# Designing a minibinder against an RCK C-terminal domain

Our target is an RCK C-terminal domain-containing protein from Propionispora.

Target sequence: MQPHIVQHDLKKGCLLQKLDHTGAFPIDVAEIPVCAESALAGQTLQQAWTKADLSLLPVAINRNNRFLFIAIHRERLHPSDTLIVIGQPSSIRELQRLATLPSQ

Starting minibinder: QKRLKRIIKKMRKAFKEAKGEEGGVMAQIDFQKDLIELIVEIEVDDEEDKKKVVKAYMELFGMDEEDAKINYKQLRKLAKQIKKEEKQ

This is the structural model for those sequences.
């Protein structure tokens, strides 16, 4: 499967199309939309990462077609944010689940 | 570690040449990938190397020291996870 095809779930996948696939080992860069009803919305990035014990590296938040990438750990996550992260496929899938599932 | 200095130097150049916010994000991704690879391959964990990375985060990405240290811890956590899974 081509990276460009996989980006259907990441409507704002322009960044992934520009990234070089070559890495020394199997880590992915992913763009993860935050849904309004998700447990992530309303938390700071640091709170969400700590609570879920995520092994992902957050790089940026795409908000209103702007990239926030400076001091993002204290940014409160909003519905319609897209998180740009680096990590292993399994961890990325876990973040996708959290970003789309309602808080229980 | 001499490889760490090379990675930081490469990043300074890449960030200086980056165009706009998107260019800055792409440069950061490349830097973090290079650091992850380094830590996975040669276990860079002494306090002096940590200080260099933290300083680079502050200088290049505008993080204060506290956020830079958090980002470094996240980086190392990811690198350790990758290392464990490669041994499977």
């Amino acid at each position: 499967m081509q990276p460009h095809i996989v980006q259907h779930d990441l409507k704002k996948g322009c960044l992934l199309q520009k990234l070089d696939h070559t890495g020394a080992f199997p880590i992915d860069v992913a763009e993860i939309p935050v849904c309004a009803e998700s447990a992530l919305a309303g938390q700071t990035l640091q709170q969400a990462w700590t609570k879920a014990d995520l092994s992902l590296l957050p790089v940026a938040i795409n908000r209103n077609n702007r990239f926030l990438f400076i001091a993002i750990h204290r940014e409160r996550l909003h519905p319609s944010d897209t998180l740009i992260v680096i990590g292993q496929p399994s961890s990325i899938r876990e973040l996708q689940r959290l970003a789309t599932l309602p808080s229980q | 570690q001499k490889r760490l200095k090379r990675i930081i130097k490469k990043m300074r150049k890449a960030f200086k040449e980056a165009k706009g916010e998107e260019g800055g994000v792409m440069a950061q991704i490349d830097f973090q990938k290079d650091l992850i690879e380094l830590i996975v391959e040669i276990e860079v964990d002494d306090e002096e190397d940590k200080k260099k990375v933290v300083k680079a985060y502050m200088e290049l990405f505008g993080m204060d020291e506290e956020d830079a240290k958090i980002n470094y811890k996240q980086l190392r956590k990811l690198a350790k996870q990758i290392k464990k899974e490669e041994k499977q």

Every structure and binding change we discuss is a computer prediction rather than an experimental observation.

## Round 1: Ile70Val + Glu85Arg

We begin on the binder's fourth helix, where Ile70 rests against target His73 and Glu85 hydrogen-bonds to target Gln88. With both replacements applied, predicted binding is roughly maintained, so the starting sequence remains our working design.

Val70 finds no lasting partner, and Arg85 only brushes Gln88. Neither original contact seems essential, although binder Ile36 and Leu78 now reach target Leu57 and may compensate.

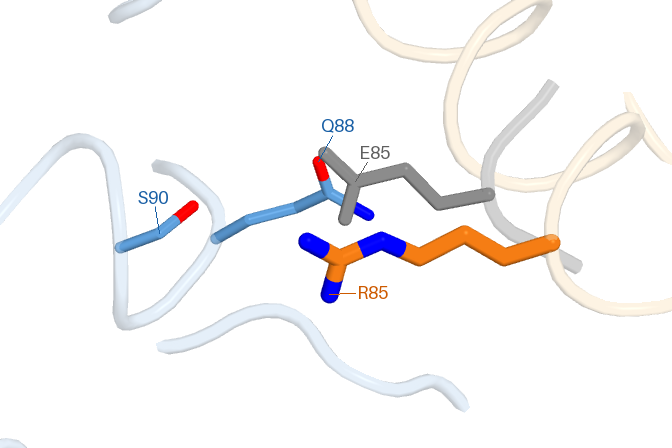
Glu85Arg beside target Gln88 and Ser90, with the old side chain gray, the new one orange and the target's residues blue. Only one of the repeated predictions is pictured each time, with dashes for its possible hydrogen bonds; the text counts only contacts that most of the models share.

## Round 2: Gln28Leu + Ile70Leu

Binder Gln28, on the second helix, lies against target Val59, while Ile70 meets target His73. This pair of replacements likely favors complex formation, and it becomes the working design.

Leu28 keeps the Val59 contact, Leu70 merely grazes target Gln46, and binder Phe61 gains target Phe69. Leucine plausibly suits a nonpolar neighbor better than glutamine does, but we cannot divide the credit between the replacements.

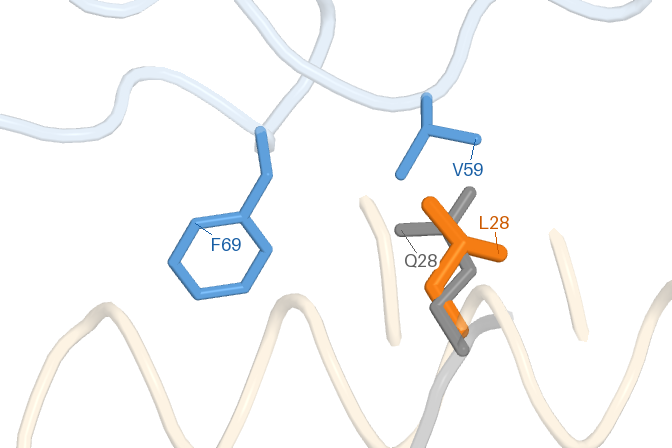
Gln28Leu with target Val59 and Phe69.

## Round 3: Met26Tyr + Lys33Ile + Glu66Asp

Binder Met26 touches target Leu15, Lys18 and Leu19. Lys33 skims target Val29, and Glu66 forms a salt bridge with target Arg74. The replacements leave us, by prediction, an about equally good binder, and we do not keep them.

Tyr26 contacts target Leu15 and hydrogen-bonds to its backbone, while Ile33 stays marginal. The shorter Asp66 loses the salt bridge, perhaps cheaply because binder Asp64 and Asp67 also pair with that arginine.

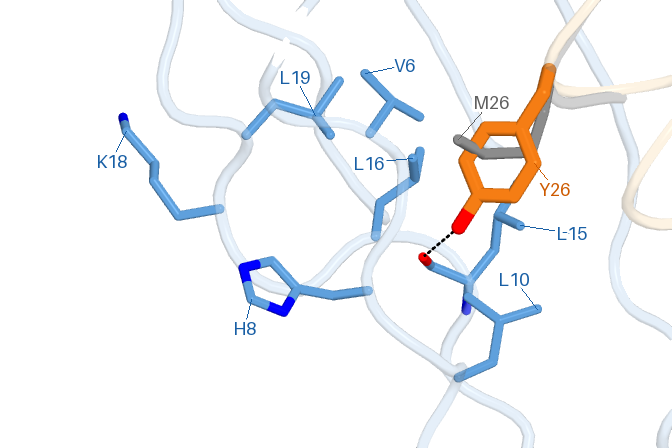
Met26Tyr among target residues including Leu15, Lys18 and Leu19.

## Round 4: Ile29Val + Asp64Asn + Leu75Lys

Binder Ile29 sits among target Leu19, Val29, Val59 and Ile86. Asp64, in a loop, pairs with target Arg74, and Leu75 leans on target Leu57. Predicted binding by this variant trails far behind that of the working design, so we discard it.

The binder's new valine no longer reaches Leu19, neutral Asn64 gives up the salt bridge, and Lys75 brings a charge against Leu57. Lost bulk, lost attraction and a charge on a greasy surface could each contribute.

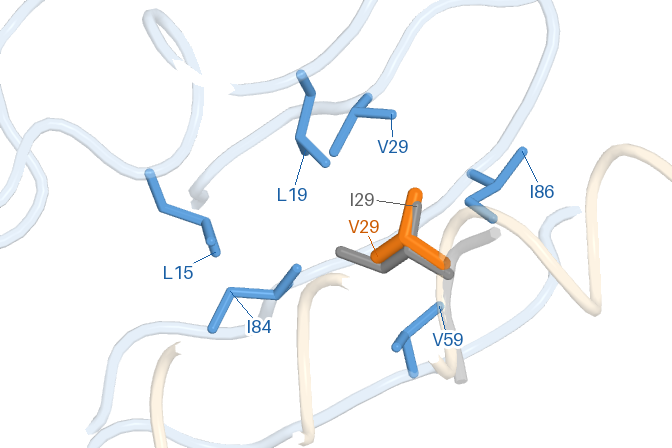
Ile29Val with target Leu19, Val29, Val59 and Ile86 among its neighbors.

## Round 5: Val25Phe + Met26Glu + Gln74Arg

Binder Val25 nestles against target Leu15, Ala60, Phe67 and Phe69, next to Met26 on target Leu15, Lys18 and Leu19. Gln74 hovers near target Trp49 and Leu54 through Leu57. The variant is predicted to be affinity-lowering, and we set it aside.

Arg74 in the binder reaches target Trp49 and His73, but Glu26 holds nothing steadily. Phe25 meets target Phe67 and Ile84, while binder Glu21 and Glu22 lose contact with Phe67. One reading is that the large ring crowds this patch.

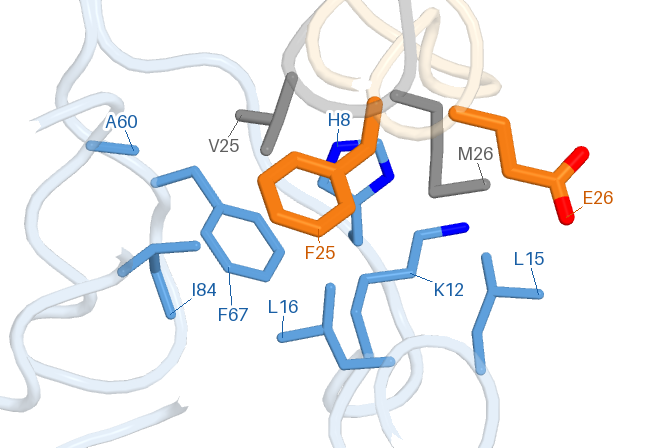
Val25Phe + Met26Glu near target Leu15, Ala60, Phe67 and Ile84.

## Round 6: Val25Ala + Ile29Leu + Met63Phe

We return to binder Val25, by target Ala60 and the phenylalanines, and Ile29, by target Leu19, Val29, Val59 and Ile86. The loop residue Met63 touches target His73. Relative to the working design, the modelled interaction is neither clearly stronger nor weaker, so nothing carries forward.

Ala25 retains only Phe69, while Phe63 spreads over target Ala71, Ile72 and His73, possibly offsetting that loss. Leu29 also lets go of Leu19, so losing that contact probably does not explain round 4 by itself.

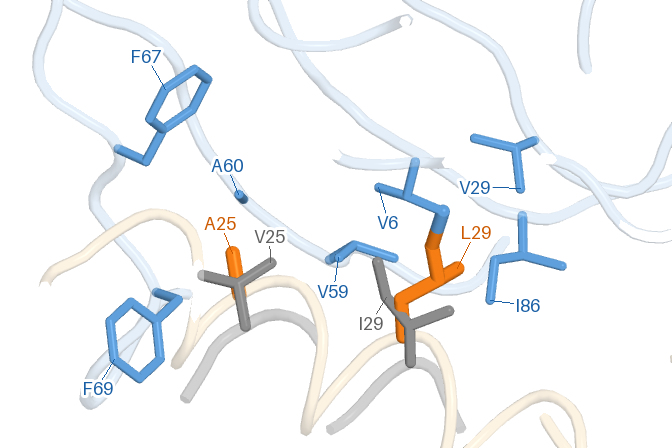
Ile29Leu + Val25Ala near target Val29, Val59, Phe67, Phe69 and Ile86.

## Round 7: Leu28Arg + Leu75Phe

Binder Leu28 covers target Val59, and Leu75 meets target Leu57. With these replacements, binding is presumably about unchanged, and the working design stands.

Arg28 turns to target Phe69, which loses its contacts with binder Phe15, Glu21 and Phe61. Phe75 stays on Leu57, suggesting room for another hydrophobic residue there. Position 28, it seems, need not be strictly nonpolar.

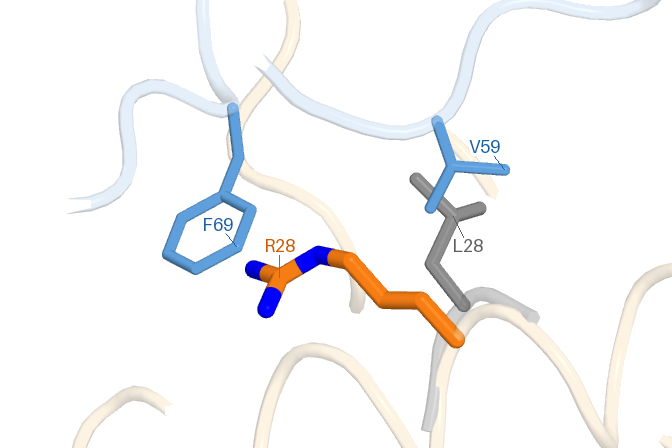
Leu28Arg alongside target Val59 and Phe69.

## Round 8: Phe61Tyr + Asp67Glu + Leu78Met

Binder Phe61, on the third helix, touches target Phe69 and shares a backbone hydrogen bond with target Ala71. Asp67 engages target Gln46, His73 and Arg74, and Leu78 lies over target Leu57, Gly87 and Gln88. The combination likely leaves complex formation much as it was, and we pass it over.

Tyr61 preserves both interactions, Glu67 keeps the Arg74 salt bridge, and Met78 trades Gln88 for target Leu56. Similar chemistry appears to do a similar job.

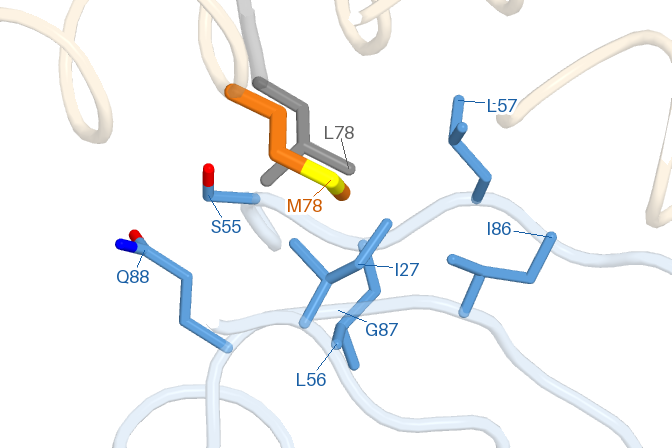
Leu78Met with target Leu56, Leu57, Gly87 and Gln88.

## Round 9: Glu22Ser + Gln32Leu + Lys33Arg

Along the binder's second helix, Glu22 contacts target Leu15 and Phe67, Gln32 contacts target Leu57, and Lys33 grazes target Val29. We are left with a binder of about the same predicted strength, and keep the working design.

Ser22 holds only Phe67, Leu32 adds target Ile86, and Arg33 remains peripheral. The added hydrophobic contact may be balanced by losses, including the backbone bond from binder Phe61 to target Ala71.

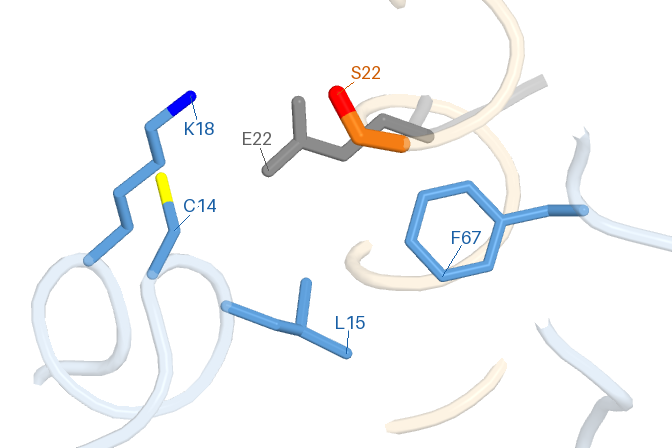
Glu22Ser near target Leu15, Lys18 and Phe67.

## Round 10: Glu21Ile + Glu22Val

Binder Glu21 forms a salt bridge with target Arg66, hydrogen-bonds to the backbone of target Phe67 and touches target Phe69. Glu22 sits against target Leu15 and Phe67. Computed binding falls behind that of the working design, and the variant is dropped.

Ile21 still meets both phenylalanines, and Val22 meets Phe67, but the polar links are gone. Since serine was tolerated at 22, suspicion falls on position 21, though this round does not isolate it.

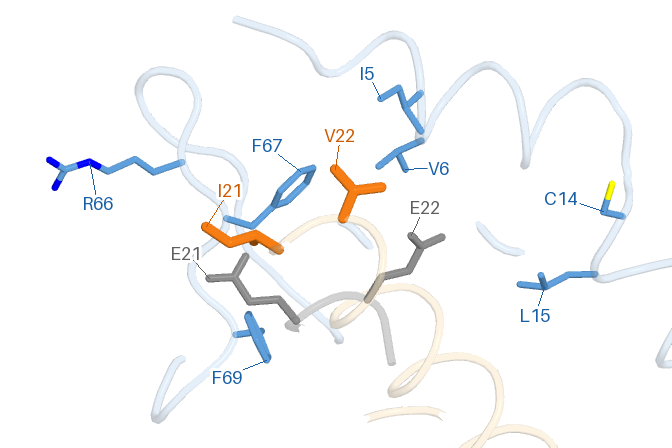
Glu21Ile + Glu22Val facing target Leu15, Arg66, Phe67 and Phe69.

## Round 11: Ile36Val + Leu70Ile

Binder Ile36 touches target Ile27 and Leu57, while Leu70 just reaches target Gln46. This variant comes out as roughly affinity-preserving in the prediction, and we do not adopt it.

Val36 makes only glancing contacts, and Ile70 returns to target His73. Position 70 seems indifferent among these aliphatic residues, which hints, without proving it, that position 28 mattered more in round 2.

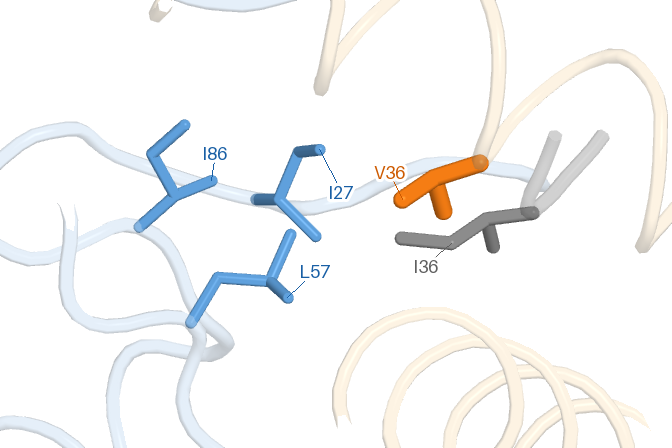
Ile36Val beside target Ile27, Leu57 and Ile86.

## Round 12: Glu37Asp + Leu78His

Binder Glu37 lies against target Phe25, and Leu78 against target Leu57, Gly87 and Gln88. Relative to the working design, these replacements make the predicted interaction weaker, so we leave them behind.

Asp37 only skims Phe25, and His78 keeps Gly87 and Gln88 but loses Leu57. A shorter acid and a polar ring probably cover this largely hydrophobic surface less well.

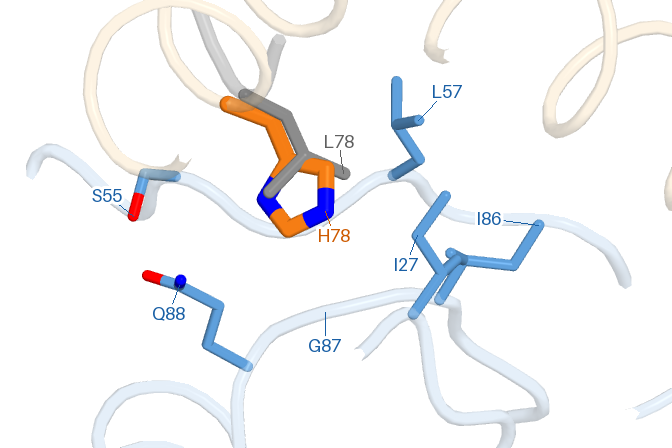
Leu78His near target Leu57, Ile86, Gly87 and Gln88.

## Round 13: Asn71Thr + Gln74Trp

Binder Asn71 touches and hydrogen-bonds to target His73. Gln74 makes only faint contact with target Trp49 and Leu54 through Leu57. With both replacements applied, binding is predicted to be enhanced, and this is our new working design.

Thr71 preserves the hydrogen bond, while Trp74 settles against target Trp49, Pro58 and His73. Binder Asp67 also gains a backbone hydrogen bond with His73. The broad indole plausibly fills space that glutamine left open, although threonine may contribute.

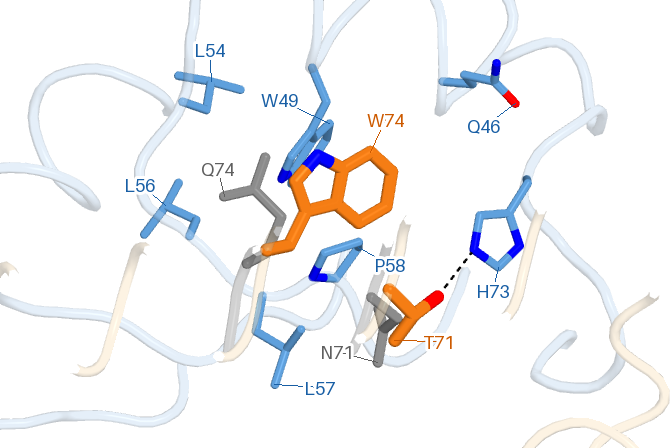
Gln74Trp + Asn71Thr with target Trp49, Pro58 and His73.

## Round 14: Met26Arg + Glu66Ser

Binder Met26 still touches target Leu15, Lys18 and Leu19, and Glu66 pairs with target Arg74. The replacements likely leave complex formation essentially unaffected, and are not retained.

Arg26 keeps only target Leu15, and Ser66 scarcely reaches the target's arginine. As in round 3, both the methionine and this particular salt bridge look dispensable.

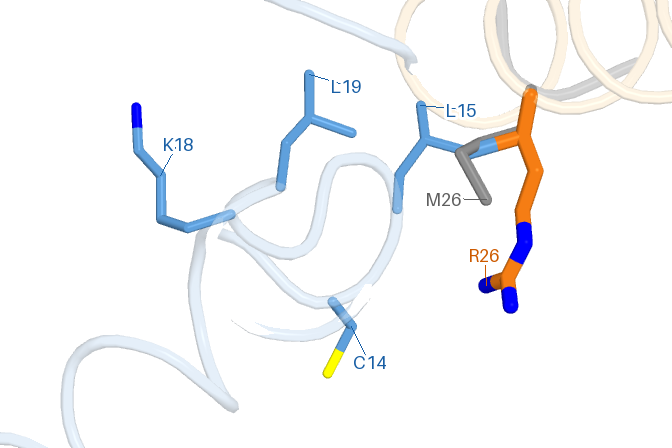
Met26Arg near target Leu15, Lys18 and Leu19.

## Round 15: Phe15Leu + Glu22Trp + Leu78Trp

Binder Phe15, on the first helix, touches target Phe69. Glu22 now pairs with target Lys18 and contacts target Phe67, while Leu78 rests on target Ile86 and Gly87. These replacements give us a stronger predicted binder, and all three enter the working design.

The binder's Leu15 has no stable partner, and Trp22 keeps Phe67 without the salt bridge. Trp78 extends across target Ile27, Leu57, Ile86 and Gly87, and binder Glu85 gains a hydrogen bond to target Ser90. The wider hydrophobic coverage at 78 is the most apparent explanation, though it is not tested alone.

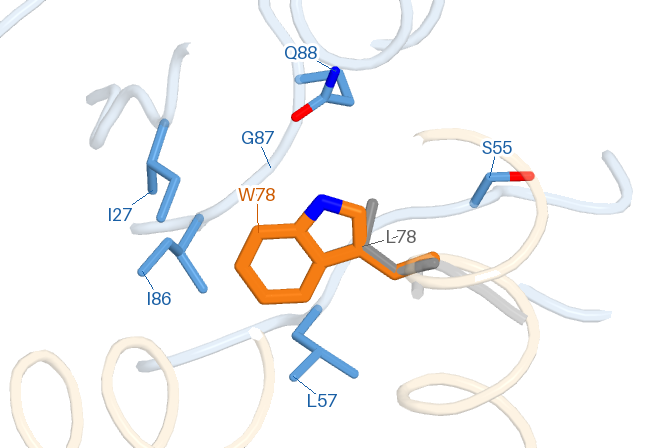
Leu78Trp against target Ile27, Leu57, Ile86 and Gly87.

## Round 16: Trp74Gln + Trp78Leu

Binder Trp74 now contacts target Leu45, Gln46, Trp49, Pro58 and His73, while Trp78 spans target Ile27, Leu57, Ile86 and Gly87. With both returned to their starting residues, predicted binding trails that of the working design, so the tryptophans stay.

Gln74 holds only Pro58, and Leu78 only Ile86 and Gly87. The two tryptophans therefore appear to matter as a pair, probably through the surface they bury, but we cannot say how much each supplies.

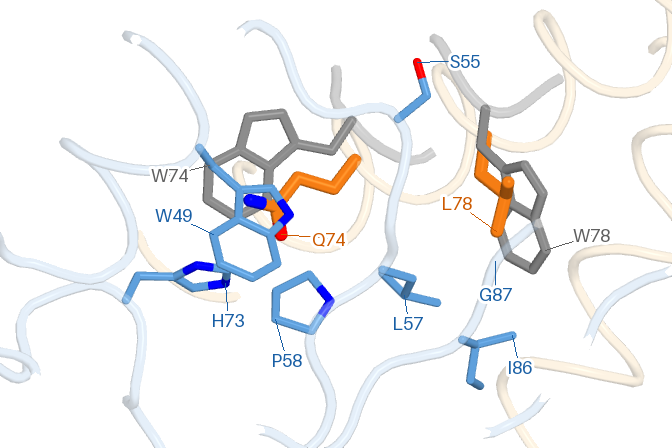
Trp74Gln + Trp78Leu near target Trp49, Leu57, Pro58, His73, Ile86 and Gly87.

## Round 17: Glu21Asn + Trp74Tyr

Binder Glu21 links to target Arg66 and the backbone of target Phe67, and Trp74 occupies its site by target Trp49, Pro58 and His73. This variant is computed to be strongly affinity-lowering, and we reject it.

Asn21 touches target Met1, Phe67 and Phe69 but makes neither polar link. Tyr74 retains only Trp49. A smaller aromatic ring may be unable to span the site, although the losses at 21 could share the blame.

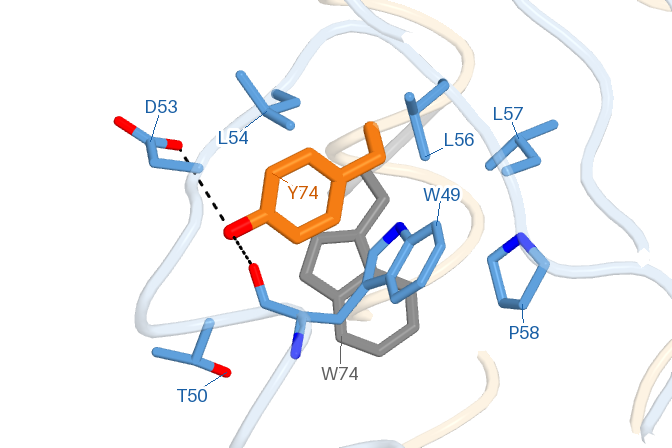
Trp74Tyr with target Trp49, Leu57 and Pro58.

## Round 18: Glu21Asn + Leu28Asn + Phe61Met

Again we replace binder Glu21, the partner of target Arg66 and Phe67. Leu28 lies on target Val59, and Phe61 engages target Phe69 and Ala71. The predicted interaction is about as strong as the working design's, which we keep.

This time Asn21 hydrogen-bonds to the Phe67 backbone. Asn28 bonds to the Val59 backbone, and Met61 preserves the phenylalanine's contacts. The Arg66 salt bridge thus looks expendable here, which points toward Tyr74, or the missing backbone bond, as the trouble in round 17.

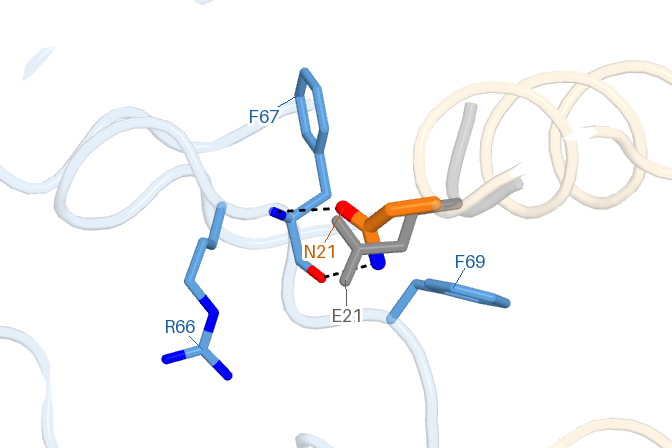
Glu21Asn beside target Arg66, Phe67 and Phe69.

## The final design and what the target wants

Our best design comes from round 15 and carries Phe15Leu + Glu22Trp + Gln28Leu + Ile70Leu + Asn71Thr + Gln74Trp + Leu78Trp. It is predicted to bind far better than the starting design, with a confidently modelled interface.

Final minibinder: QKRLKRIIKKMRKALKEAKGEWGGVMALIDFQKDLIELIVEIEVDDEEDKKKVVKAYMELFGMDEEDAKLTYKWLRKWAKQIKKEEKQ

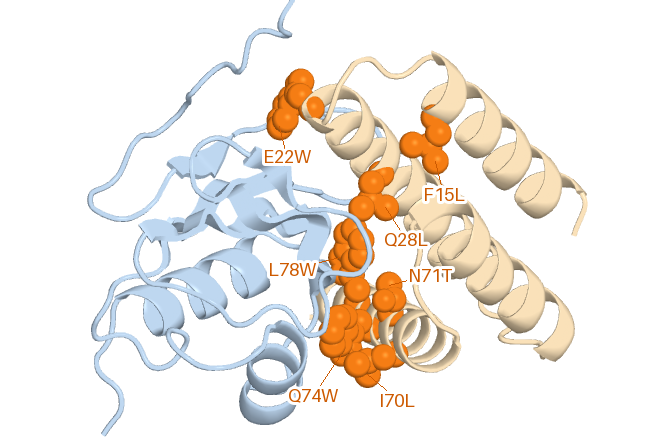
The final complex, with the target pale blue, the binder pale orange and side chains that differ from the start as orange spheres.

Above all, the predictions favor large hydrophobic rings on the binder's fourth helix: tryptophan at 74 against target Trp49, Pro58 and His73, and tryptophan at 78 across target Ile27, Leu57, Ile86 and Gly87. On the second helix, they favor a small nonpolar residue at 25, by target Phe67 and Phe69, and isoleucine or leucine at 29, by target Val29 and Val59. Position 75 suits a hydrophobic partner for target Leu57.

Around that core, the favored designs have hydrogen-bonding side chains at binder 21, for the target Phe67 backbone, and at 71, for target His73, with acids at 64 and 67 facing target Arg74. Binder positions 22, 28, 33, 66 and 70 look more forgiving.

As for what to avoid, the weaker predicted binders include those with a bulky ring at 25, valine at 29, lysine at 75, histidine at 78, tyrosine or arginine at 74, or a purely nonpolar residue at 21. Each came with other replacements, so treat these as cautions rather than proven causes.